User: What is the target, and where is its site?

Model: It is a CobQ/CobB/MinD/ParA nucleotide binding domain-containing protein from Pyrobaculum. The site is a largely helical surface with adjoining loops. All structures and binding outcomes here are computational estimates, not measurements.

User: The binder is an antibody Fv, numbered sequentially along each chain.

Target: MAKIRHTAEEPICFSTLKRVLIEKNKSVDICITSGAKGGTGKTTFANVFAYTYHILTGTSTRVVKPLDSYQGIEIAIVDFPAFQLTDKKYLKRLLRCDAVLYIVEEDFETLRAIEILHMLIKAEVLGVVINKVLEKPSKEFISIYSRFGKVYIIHFDKKLAIHKSVGIPPYRLRSIATLEIAKAAVDIIRKIEV

Starting design: VH: QVQLVQSGSELKKPGASVKVSCKASEYPFQFIDINWVKQAPGQGFEWMGWIDMETGEPTYAQGFTGRFVFSLDTSVSTAYLQISSLKAEDTATYYCANQFITPMQYWGQGTTVTVSS VL: DVVMTQTPPSLPVNPGEPASISCRSSQSLLNSKGNTLLHWYLQKPGQSPQLLIYKASKRFSGVPDRFSGSGSGTDFTLKISWVEAEDVGVYFCSQSLKWPYTFGGGTKLEIK

Structure prediction before any mutation:
């Protein structure tokens, strides 16, 4: 098999940037966003991802809000709310992230928001999580979203939708969706750390 | 907290079989591949191979391609090491370990198999 | 196979004194991504091994600051800046660059 060499200038990959930031005792910001679309399950994914990251790697990892101050953590999982590109505070904050995860749904409003946002982001996209899939995932949405990064599918699951109301952490729920979230999180973290 | 829990130690006669279990029930280790390692009495460690915790596909080190079988029961998140036609040289402590940052990041407590007449 | 040679085989130390353990590989452990795939473990008496240092110099979670790793290429060192009674056990290095994964012969740390 012939090896393909890329000679064009490339941005620093996230694994290299992460190493440099940790050596300088700076937090690494992994930002989770859906753009302008709310209710995509970002916060649930962020909580599972942060917990999984800490357990697998032993690093200090915590979910934070994008406009809050934070100290004493190695990996910050920055949980963005839905925001319009005209909201300069959130846009400016997102553009300073070291890496990004897109949490999306199978609808054109979410797709359009992410397409525009992706053109502005220079940070590496660690994955695209298509959440709340009802039955078969759409081949069209998978194809389009795959342009931004590796696609992960998470089905809608009623058990997961109630976790906040009963105070149970998502990773303690045993459902199809929690399995899919876990597998996505493990795969993404492996690509970062291994 | 112990991420991998192994079955108890066993005393066997030459020619018998043994099946060692390694349960990975704590989140997220049920999804993390497992390596098997042998430590003979008073000796160092010898890597035996690993098993994919999603598919159950085993990979064996060269010296462990015969009488040794790795398997997986996904319903209980448990990996198994089966050794057939036991020999005295199989007397050892067998460990399972999670493969993530390193091939042996967190180790089970070990299972001692003693083969004697 | 990559041969891992560890010295000394036995290391008696007074409490509060430093300790140093050497590991040498028969070939470079540097991979194409710039990571050195050399790891250090401690097996305390009657216990299973625990990871101390990974990728030559990175301290694993929960490992005290007094443990440090250094080295590149084929020569590696684990240092304990001051030894405590709980540090007793067998230390060994391991490489994960090539199958089969291989281990050093171990260094038994003892309190005088």
């Amino acid at each position: 098999m012939a090896k393909i060499r890329h000679t064009a200038e490339e941005p620093i990959c996230f694994s290299t940037l992460k190493r440099v930031l940790i050596e300088k005792n700076k937090s690494v910001d992994i930002c989770i966003t859906s753009g302008a679309k709310g209710g995509t399950g970002k916060t649930t994914f962020a909580n599972v991802f942060a917990y999984t990251y800490h357990i697998l790697t032993g690093t200090s990892t915590r979910v934070v809000k994008p406009l809050d101050s934070y100290q004493g953590i190695e990996i910050a999982i920055v949980d963005f709310p839905a925001f319009q590109l005209t909201d300069k505070k959130y846009l400016k904050r997102l553009l300073r992230c070291d890496a990004v995860l897109y949490i999306v749904e199978e609808d054109f409003e979410t797709l359009r928001a992410i397409e525009i946002l992706h053109m502005l982001i220079k940070a590496e996209v660690l994955g695209v999580v298509i959440n709340k899939v009802l039955e078969k995932p759409s081949k069209e949405f998978i194809s389009i979203y795959s342009r931004f990064g590796k696609v992960y599918i998470i089905h809608f699951d009623k058990k997961l939708a109630i976790h906040k109301s009963v105070g149970i952490p998502p990773y303690r729920l045993r459902s199809i969706a929690t399995l899919e979230i876990a597998k996505a999180a493990v795969d993404i973290i492996r690509k970062i750390e291994v | 907290q112990v991420q991998l829990v192994q079955s108890g130690s066993e005393l066997k006669k030459p020619g018998a079989s043994v099946k060692v279990s390694c349960k990975a029930s704590e989140y997220p280790f049920q999804f993390i591949d497992i390596n098997w390692v042998k430590q003979a009495p008073g000796q160092g460690f010898e890597w035996m191979g690993w098993i994919d915790m999603e598919t159950g596909e085993p990979t064996y080190a060269q010296g462990f391609t015969g009488r040794f079988v790795f398997s997986l029961d996904t319903s209980v998140s448990t990996a198994y090491l089966q050794i057939s036609s036991l020999k005295a040289e199989d007397t050892a402590t067998y460990y399972c370990a999670n493969q993530f940052i390193t091939p042996m990041q967190y180790w089970g407590q070990g299972t001692t198999v003693t083969v004697s007449s | 196979d990559v041969v891992m040679t560890q010295t000394p085989p036995s290391l008696p130390v007074n409490p509060g004194e430093p300790a140093s353990i050497s590991c040498r590989s028969s070939q470079s452990l540097l991979n194409s991504k710039g990571n050195t795939l050399l790891h250090w473990y401690l097996q305390k008496p009657g216990q299973s091994p625990q990871l101390l240092i990974y990728k030559a110099s990175k301290r694993f979670s929960g490992v005290p600051d007094r443990f440090s790793g250094s080295g590149s290429g084929t020569d590696f060192t684990l240092k304990i800046s001051w030894v405590e009674a709980e540090d007793v056990g067998v230390y060994f290095c391991s490489q994960s660059l090539k199958w089969p994964y291989t281990f050093g012969g171990g260094t038994k740390l003892e309190i005088k």

Heavy-chain Tyr27 contacts target Tyr51, Tyr171 and Ala182 and hydrogen-bonds to Thr52. Heavy-chain Pro28 touches target Thr52, Ile55 and Leu56, and heavy-chain Phe100 touches target Leu56, Ile189 and Arg190. Do Y27S, P28L and F100S together favour binding?

Model: They are predicted to disfavour it strongly. No reliable pose emerges. Losing two aromatic rings may explain this, but the substitutions cannot be separated.

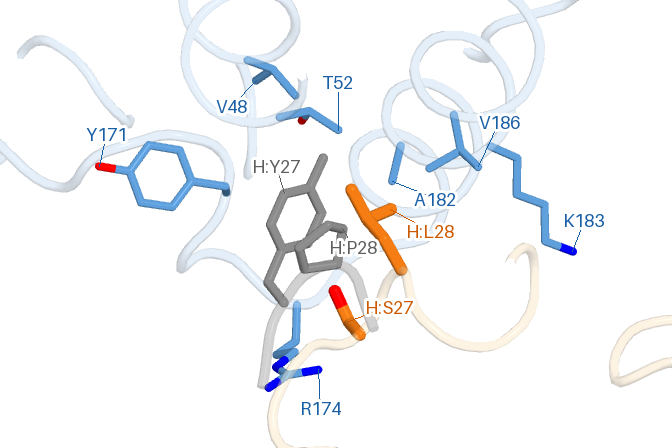
Heavy-chain Y27S and P28L, overlaid on the earlier pose near target Thr52 and Tyr171, with old side chains gray, new ones orange and target residues blue. In every panel, a dashed line is a polar contact in that particular model; the text goes by what most predictions agree on, which may be fewer bonds.

User: Is binding preserved, improved or reduced if heavy-chain F100N alone replaces the ring against target Leu56, Ile189 and Arg190?

Model: Greatly reduced, in the prediction, and the pose is uncertain. A small polar amide probably cannot cover this greasy patch.

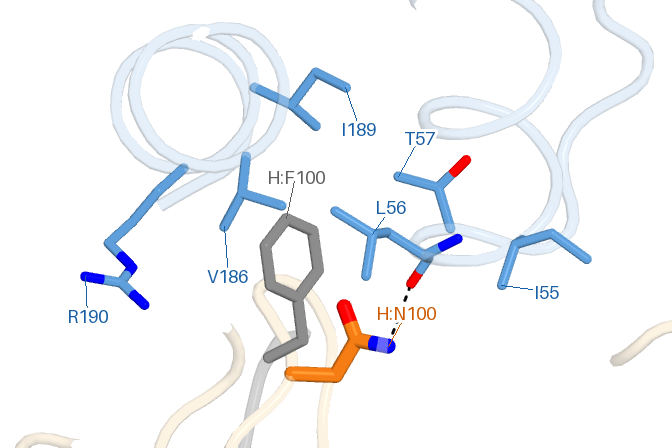
Heavy-chain F100N with target Leu56, Ile189 and Arg190.

User: Heavy-chain Ile101 touches target Thr57, and light-chain Lys55 hydrogen-bonds to the target's Glu193 backbone. Should heavy-chain F100E and I101F with light-chain K55N keep, gain or lose binding?

Model: They are expected to lose a great deal, leaving no trustworthy pose. Burying a charge in place of Phe100 could be costly, though all three may contribute.

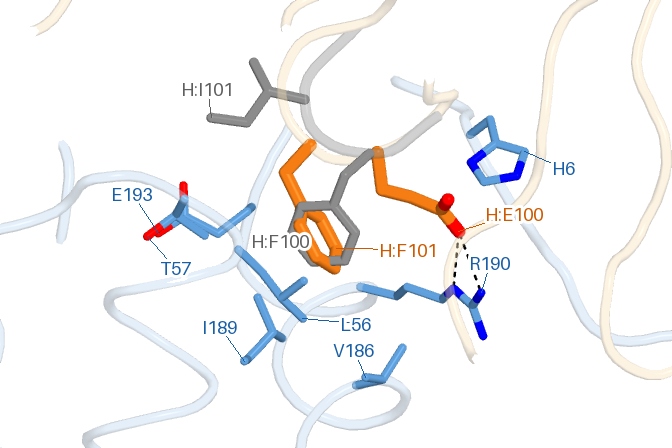
Heavy-chain I101F and F100E with target Leu56, Thr57 and Arg190.

User: Light-chain Ser61 touches target Gly58 and hydrogen-bonds to its backbone. Does S61N give better affinity?

Model: No, predicted affinity is about equal. Asparagine keeps the contact without the hydrogen bond, suggesting that bond matters little. Serine stays.

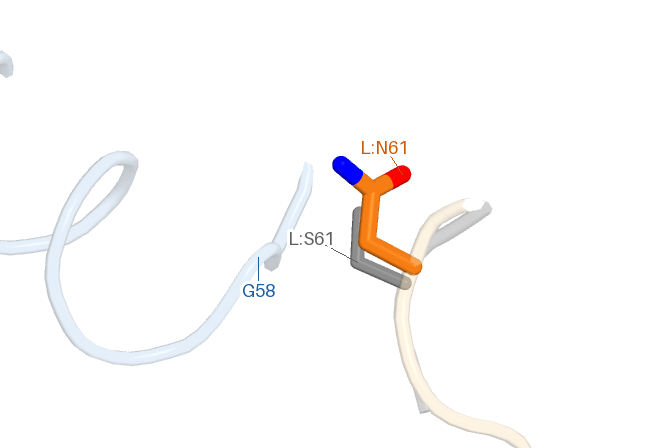
Light-chain S61N with target Gly58.

User: If light-chain K55R replaces the lysine bonded to the target's Glu193 backbone, do we lose affinity?

Model: No, modelled affinity is kept. Arginine makes the same bond, so either long, positive donor seems suitable. Without a gain, lysine stays.

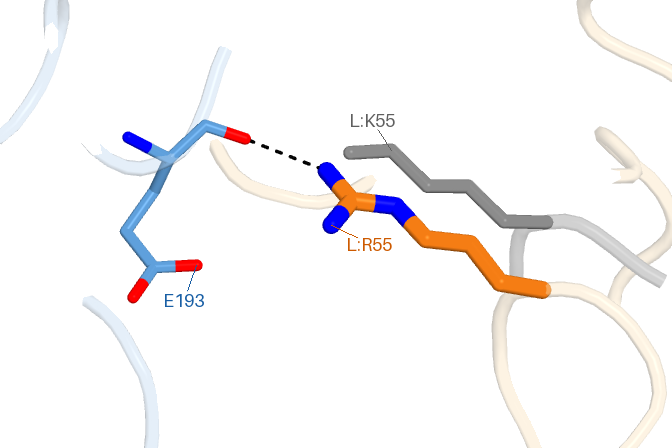
Light-chain K55R with target Glu193.

User: Is heavy-chain F100M, again at target Leu56, Ile189 and Arg190, beneficial, detrimental or neutral?

Model: Strongly detrimental to predicted binding. Methionine retains only Leu56. Hydrophobicity alone seems insufficient, and a broad, rigid ring may be needed to span the patch.

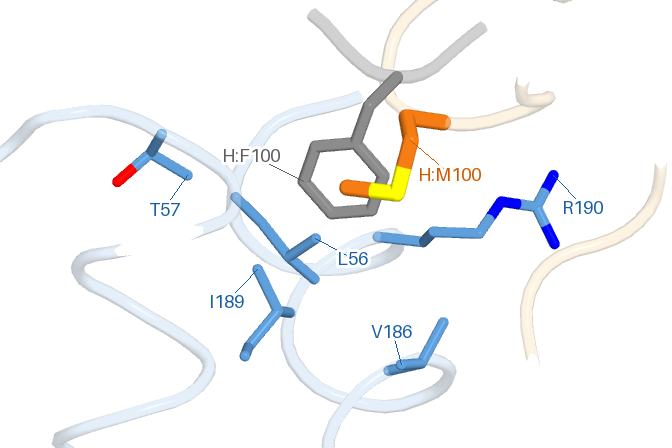
Heavy-chain F100M with target Leu56, Ile189 and Arg190.

User: Heavy-chain Phe31 rests on target Leu179, Ala182 and Lys183. Does F31Y, with heavy-chain F100H and I101V, favour binding?

Model: The combination is computed to disfavour it heavily. The pose shifts, Tyr31 loses Lys183, and Val101 trades Thr57 for Glu193. His100 keeps phenylalanine's partners and adds hydrogen bonds to the target's Val186 and Arg190 backbones. Those contacts do not explain the loss, though burying more polar rings might.

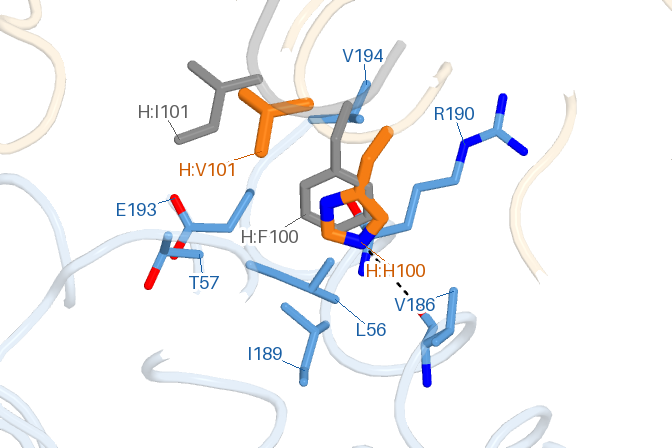
Heavy-chain F100H and I101V with target Leu56, Val186, Arg190 and Glu193.

User: Heavy-chain Thr102 and light-chain Ser96 and Trp99 have no steady target contacts. Is binding preserved, improved or reduced with T102S, S96G and W99L?

Model: Improved, by prediction, making this the best design so far. The new residues make no steady contacts either. Elsewhere, heavy-chain Phe100 gains target Val194, light-chain Lys33 hydrogen-bonds to the target's Lys191 backbone, and light-chain Lys58 approaches the like-charged target Lys18. Smaller side chains may let the loops settle differently, but no single substitution can be credited.

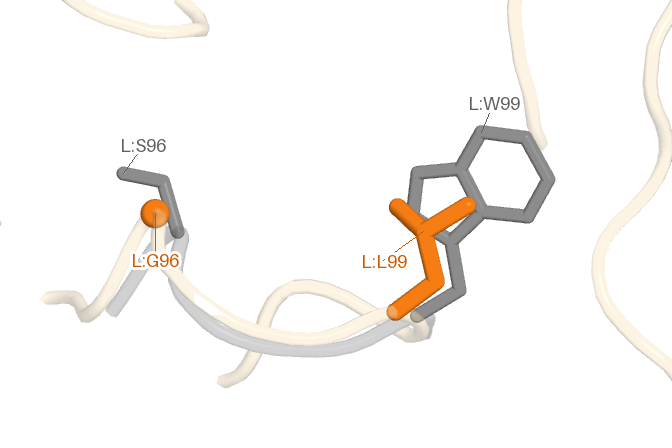
Light-chain W99L and S96G, with no target residue close enough to draw.

User: In that design, heavy-chain Glu54 touches target Lys183, while light-chain Leu97 and Lys98 lack steady contacts. Should E54D, L97I and K98Q keep, gain or lose binding?

Model: They are expected to keep it. Asp54 forms a salt bridge with Lys183, and the other two remain out of contact. Water may compete with that bridge, limiting its value. The variant is not adopted.

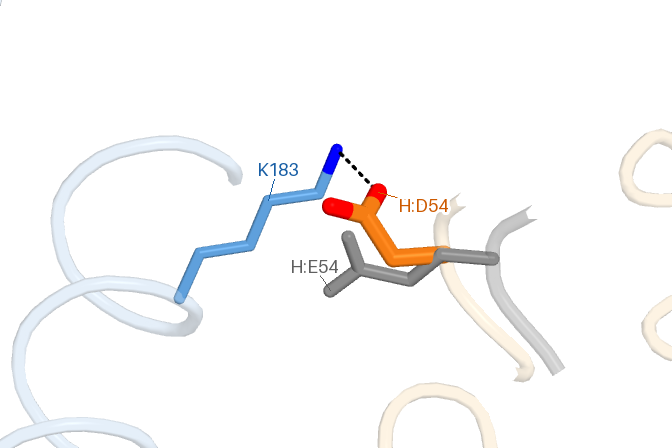
Heavy-chain E54D with target Lys183.

User: Heavy-chain Ile32 touches target Leu56 and Val186. Does I32L, with F31E and F100I at the two heavy-chain rings discussed earlier, give better affinity than the best design so far?

Model: No, predicted affinity is poorer. Leu32 keeps both partners, but Glu31 holds only Lys183 and Ile100 only Leu56. Lost aromatic packing probably outweighs new contacts elsewhere.

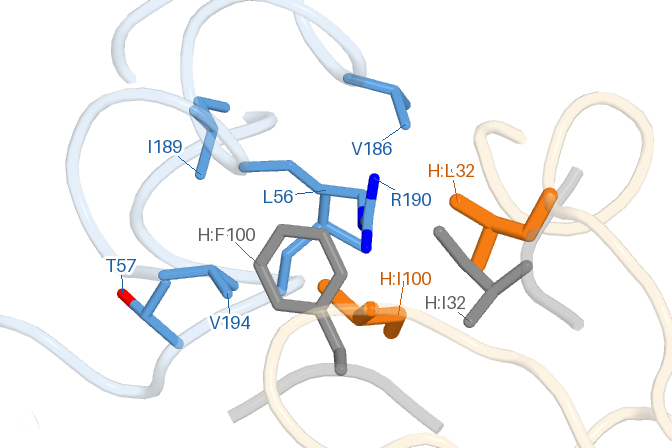
Heavy-chain F100I and I32L with target Leu56, Val186 and Arg190.

User: Heavy-chain Pro28 touches target Thr52, Ile55 and Leu56. On the same chain, Phe29 covers Ile55 and Leu56, and Tyr106 grazes Ile55. With P28Y, F29R and Y106E, do we lose affinity?

Model: Yes, computed affinity falls sharply. Tyr28 contacts Tyr51, Ile55 and Leu56, but Arg29 only brushes Ile55 and Glu106 has no steady partner. Heavy-chain Tyr27 also leaves Tyr51 and Thr52. Charges probably suit this nonpolar ridge poorly, though the bulk of Tyr28 could contribute.

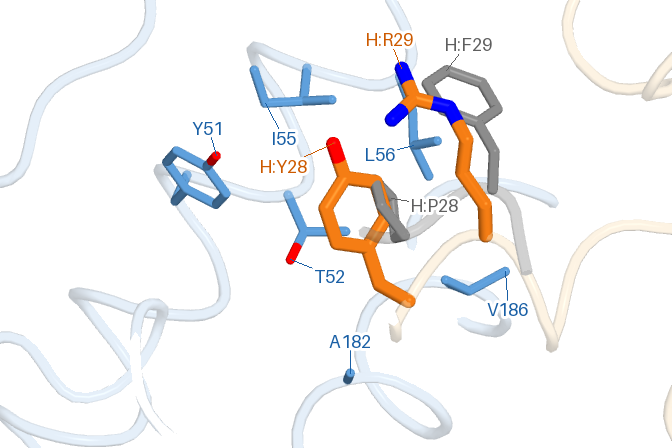
Heavy-chain P28Y and F29R with target Tyr51, Ile55 and Leu56.

User: Heavy-chain Ile101 lies against target Thr57. Is I101D beneficial, detrimental or neutral?

Model: Very detrimental to modelled binding. Asp101 sits against target Glu193, the pose shifts, and heavy-chain Phe100 loses target Val194. Repulsion between the two acids is the likely cause.

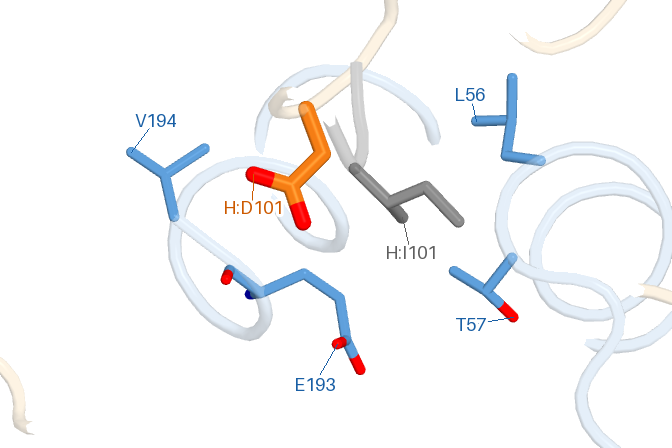
Heavy-chain I101D with target Thr57, Glu193 and Val194.

User: Heavy-chain Gln30 and light-chain Leu97 lack steady contacts, while heavy-chain Ile32 touches target Leu56 and Val186. Do Q30L, I32L and L97I favour binding?

Model: They are predicted to favour it, and become part of the best design so far. Leu30 skims target Arg174 and Leu179, Leu32 keeps only Leu56, and Ile97 stays out of contact. Heavy-chain Glu26 now hydrogen-bonds to target Tyr51, while heavy-chain Tyr27 leaves Thr52, touches Arg174 and bonds to the Tyr171 backbone. The gain may come from this reseating of the first heavy-chain loop, with no one substitution isolated.

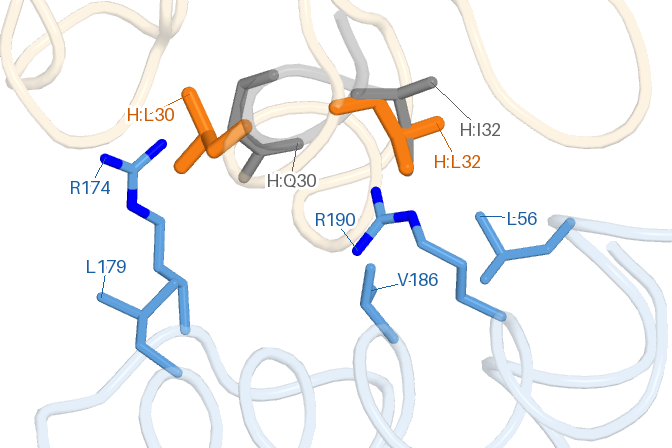
Heavy-chain I32L and Q30L with target Leu56, Arg174 and Leu179.

User: Heavy-chain Pro28 now touches target Tyr51, Thr52 and Ala182. Is binding preserved, improved or reduced with P28I?

Model: Improved, in the model, so this becomes the best design so far. Ile28 nestles against Thr52, Ile55 and Leu56. Heavy-chain Tyr27 moves its hydrogen bond to the target's Pro170 backbone, and heavy-chain Tyr106 gains one to the Ile55 backbone. A branched hydrophobic side chain probably fills this nonpolar surface better than proline.

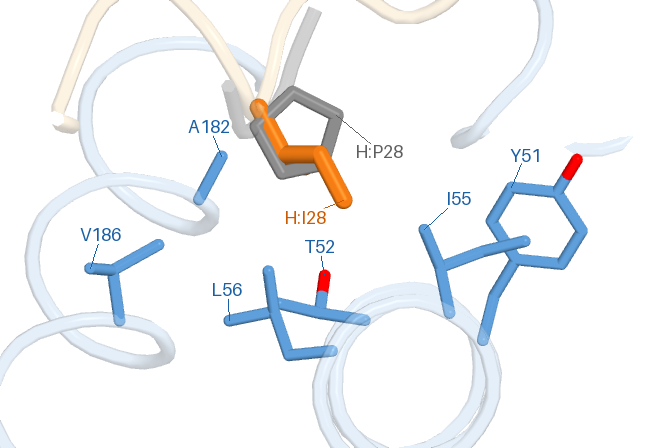
Heavy-chain P28I with target Thr52, Ile55 and Leu56.

User: Besides that Pro170 bond, heavy-chain Tyr27 contacts target Tyr171, Arg174, Thr178, Leu179 and Ala182. Heavy-chain Phe100 covers target Leu56, Ile189, Arg190 and Val194, and heavy-chain Ile101 grazes Leu56. Should Y27F, F100L and I101L keep, gain or lose binding?

Model: They are expected to lose much of it. Phe27 keeps the packing but lacks the bonding hydroxyl. Leu100 gains Val186 but loses Ile189 and Val194, while Leu101 reaches Thr57 and Glu193. Earlier variants make position 100 a suspect, so the hydroxyl's value remains unclear.

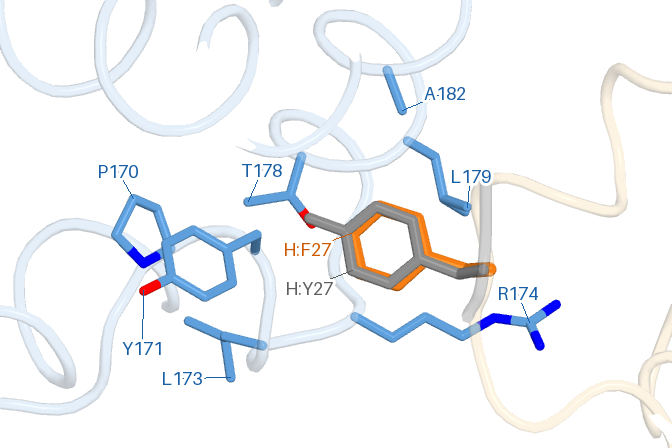
Heavy-chain Y27F with target Pro170, Tyr171, Arg174 and Leu179.

User: Heavy-chain Phe29 now touches just target Ile55. Does F29S give better affinity?

Model: No, predicted affinity is far poorer. Serine makes no steady contact, and heavy-chain Val2 meeting Ile55 does not compensate. The ring probably shields Ile55 and may also support its own loop.

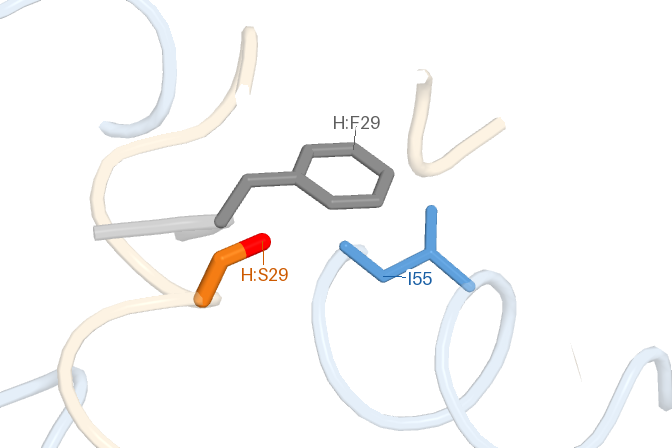
Heavy-chain F29S with target Ile55.

User: Heavy-chain Glu26 hydrogen-bonds to target Tyr51, heavy-chain Ile28 contacts target Thr52, Ile55 and Leu56, and light-chain Ser61 bonds to target Gly58. With E26Y, I28N and S61H, do we lose affinity?

Model: Yes, modelled affinity drops steeply. Tyr26 contacts Arg174 instead of Tyr51, and Asn28 scarcely reaches Ile55. His61 touches Gly58 and Thr59 and hydrogen-bonds to target Glu74. Lost hydrophobic packing at position 28 is a plausible cause, though it is not isolated.

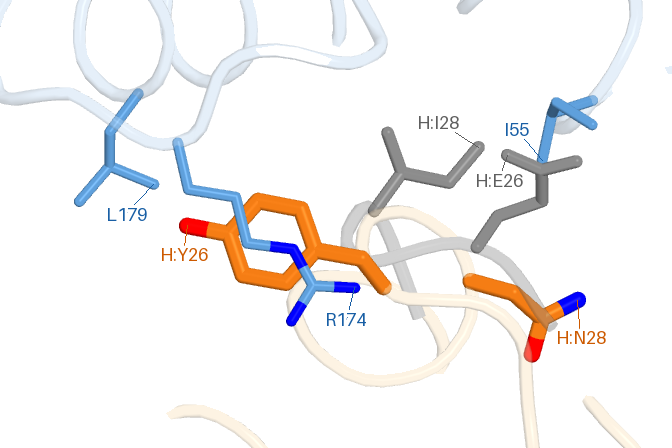
Heavy-chain I28N and E26Y near target Ile55, Arg174 and Leu179, with the old binder overlaid on the new pose.

User: Which design is best overall?

Model: The one carrying heavy-chain P28I, Q30L, I32L and T102S with light-chain S96G, L97I and W99L. Its predicted binding is far better than the starting design's, and its modelled interface is confident.

Final design: VH: QVQLVQSGSELKKPGASVKVSCKASEYIFLFLDINWVKQAPGQGFEWMGWIDMETGEPTYAQGFTGRFVFSLDTSVSTAYLQISSLKAEDTATYYCANQFISPMQYWGQGTTVTVSS VL: DVVMTQTPPSLPVNPGEPASISCRSSQSLLNSKGNTLLHWYLQKPGQSPQLLIYKASKRFSGVPDRFSGSGSGTDFTLKISWVEAEDVGVYFCSQGIKLPYTFGGGTKLEIK

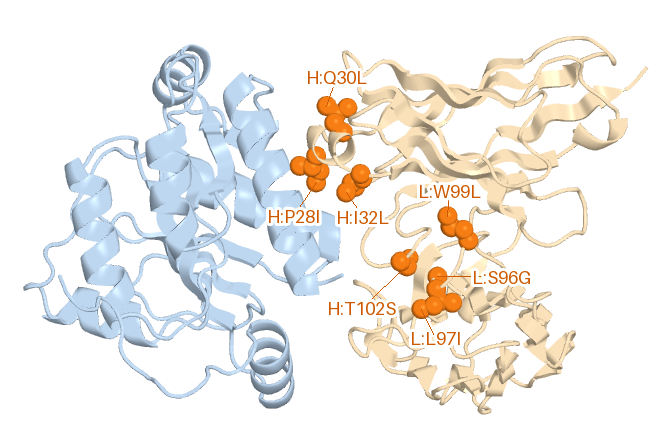
The final complex, with the target pale blue, the binder pale orange and side chains that differ from the start as orange spheres.

User: What does this target want from a binder?

Model: The predictions favour hydrophobic cover from the heavy chain. Keep Phe100 across target Leu56, Ile189, Arg190 and Val194, since every variant replacing it fares worse. Around target Ile55 and Leu56, they favour branched Ile28 and aromatic Phe29. Heavy-chain Tyr27 and Phe31 add rings against target Leu179 and Ala182, though neither is changed alone.

Polar contacts at the rim seem more forgiving: light-chain position 55 takes lysine or arginine, light-chain 61 serine or asparagine, and heavy-chain 54 apparently either acid. Loop residues outside the interface may also help indirectly.

The predictions argue against small polar residues at heavy-chain 29 or 100, an aliphatic substitute for Phe100, and a negative charge at heavy-chain 101 beside target Glu193.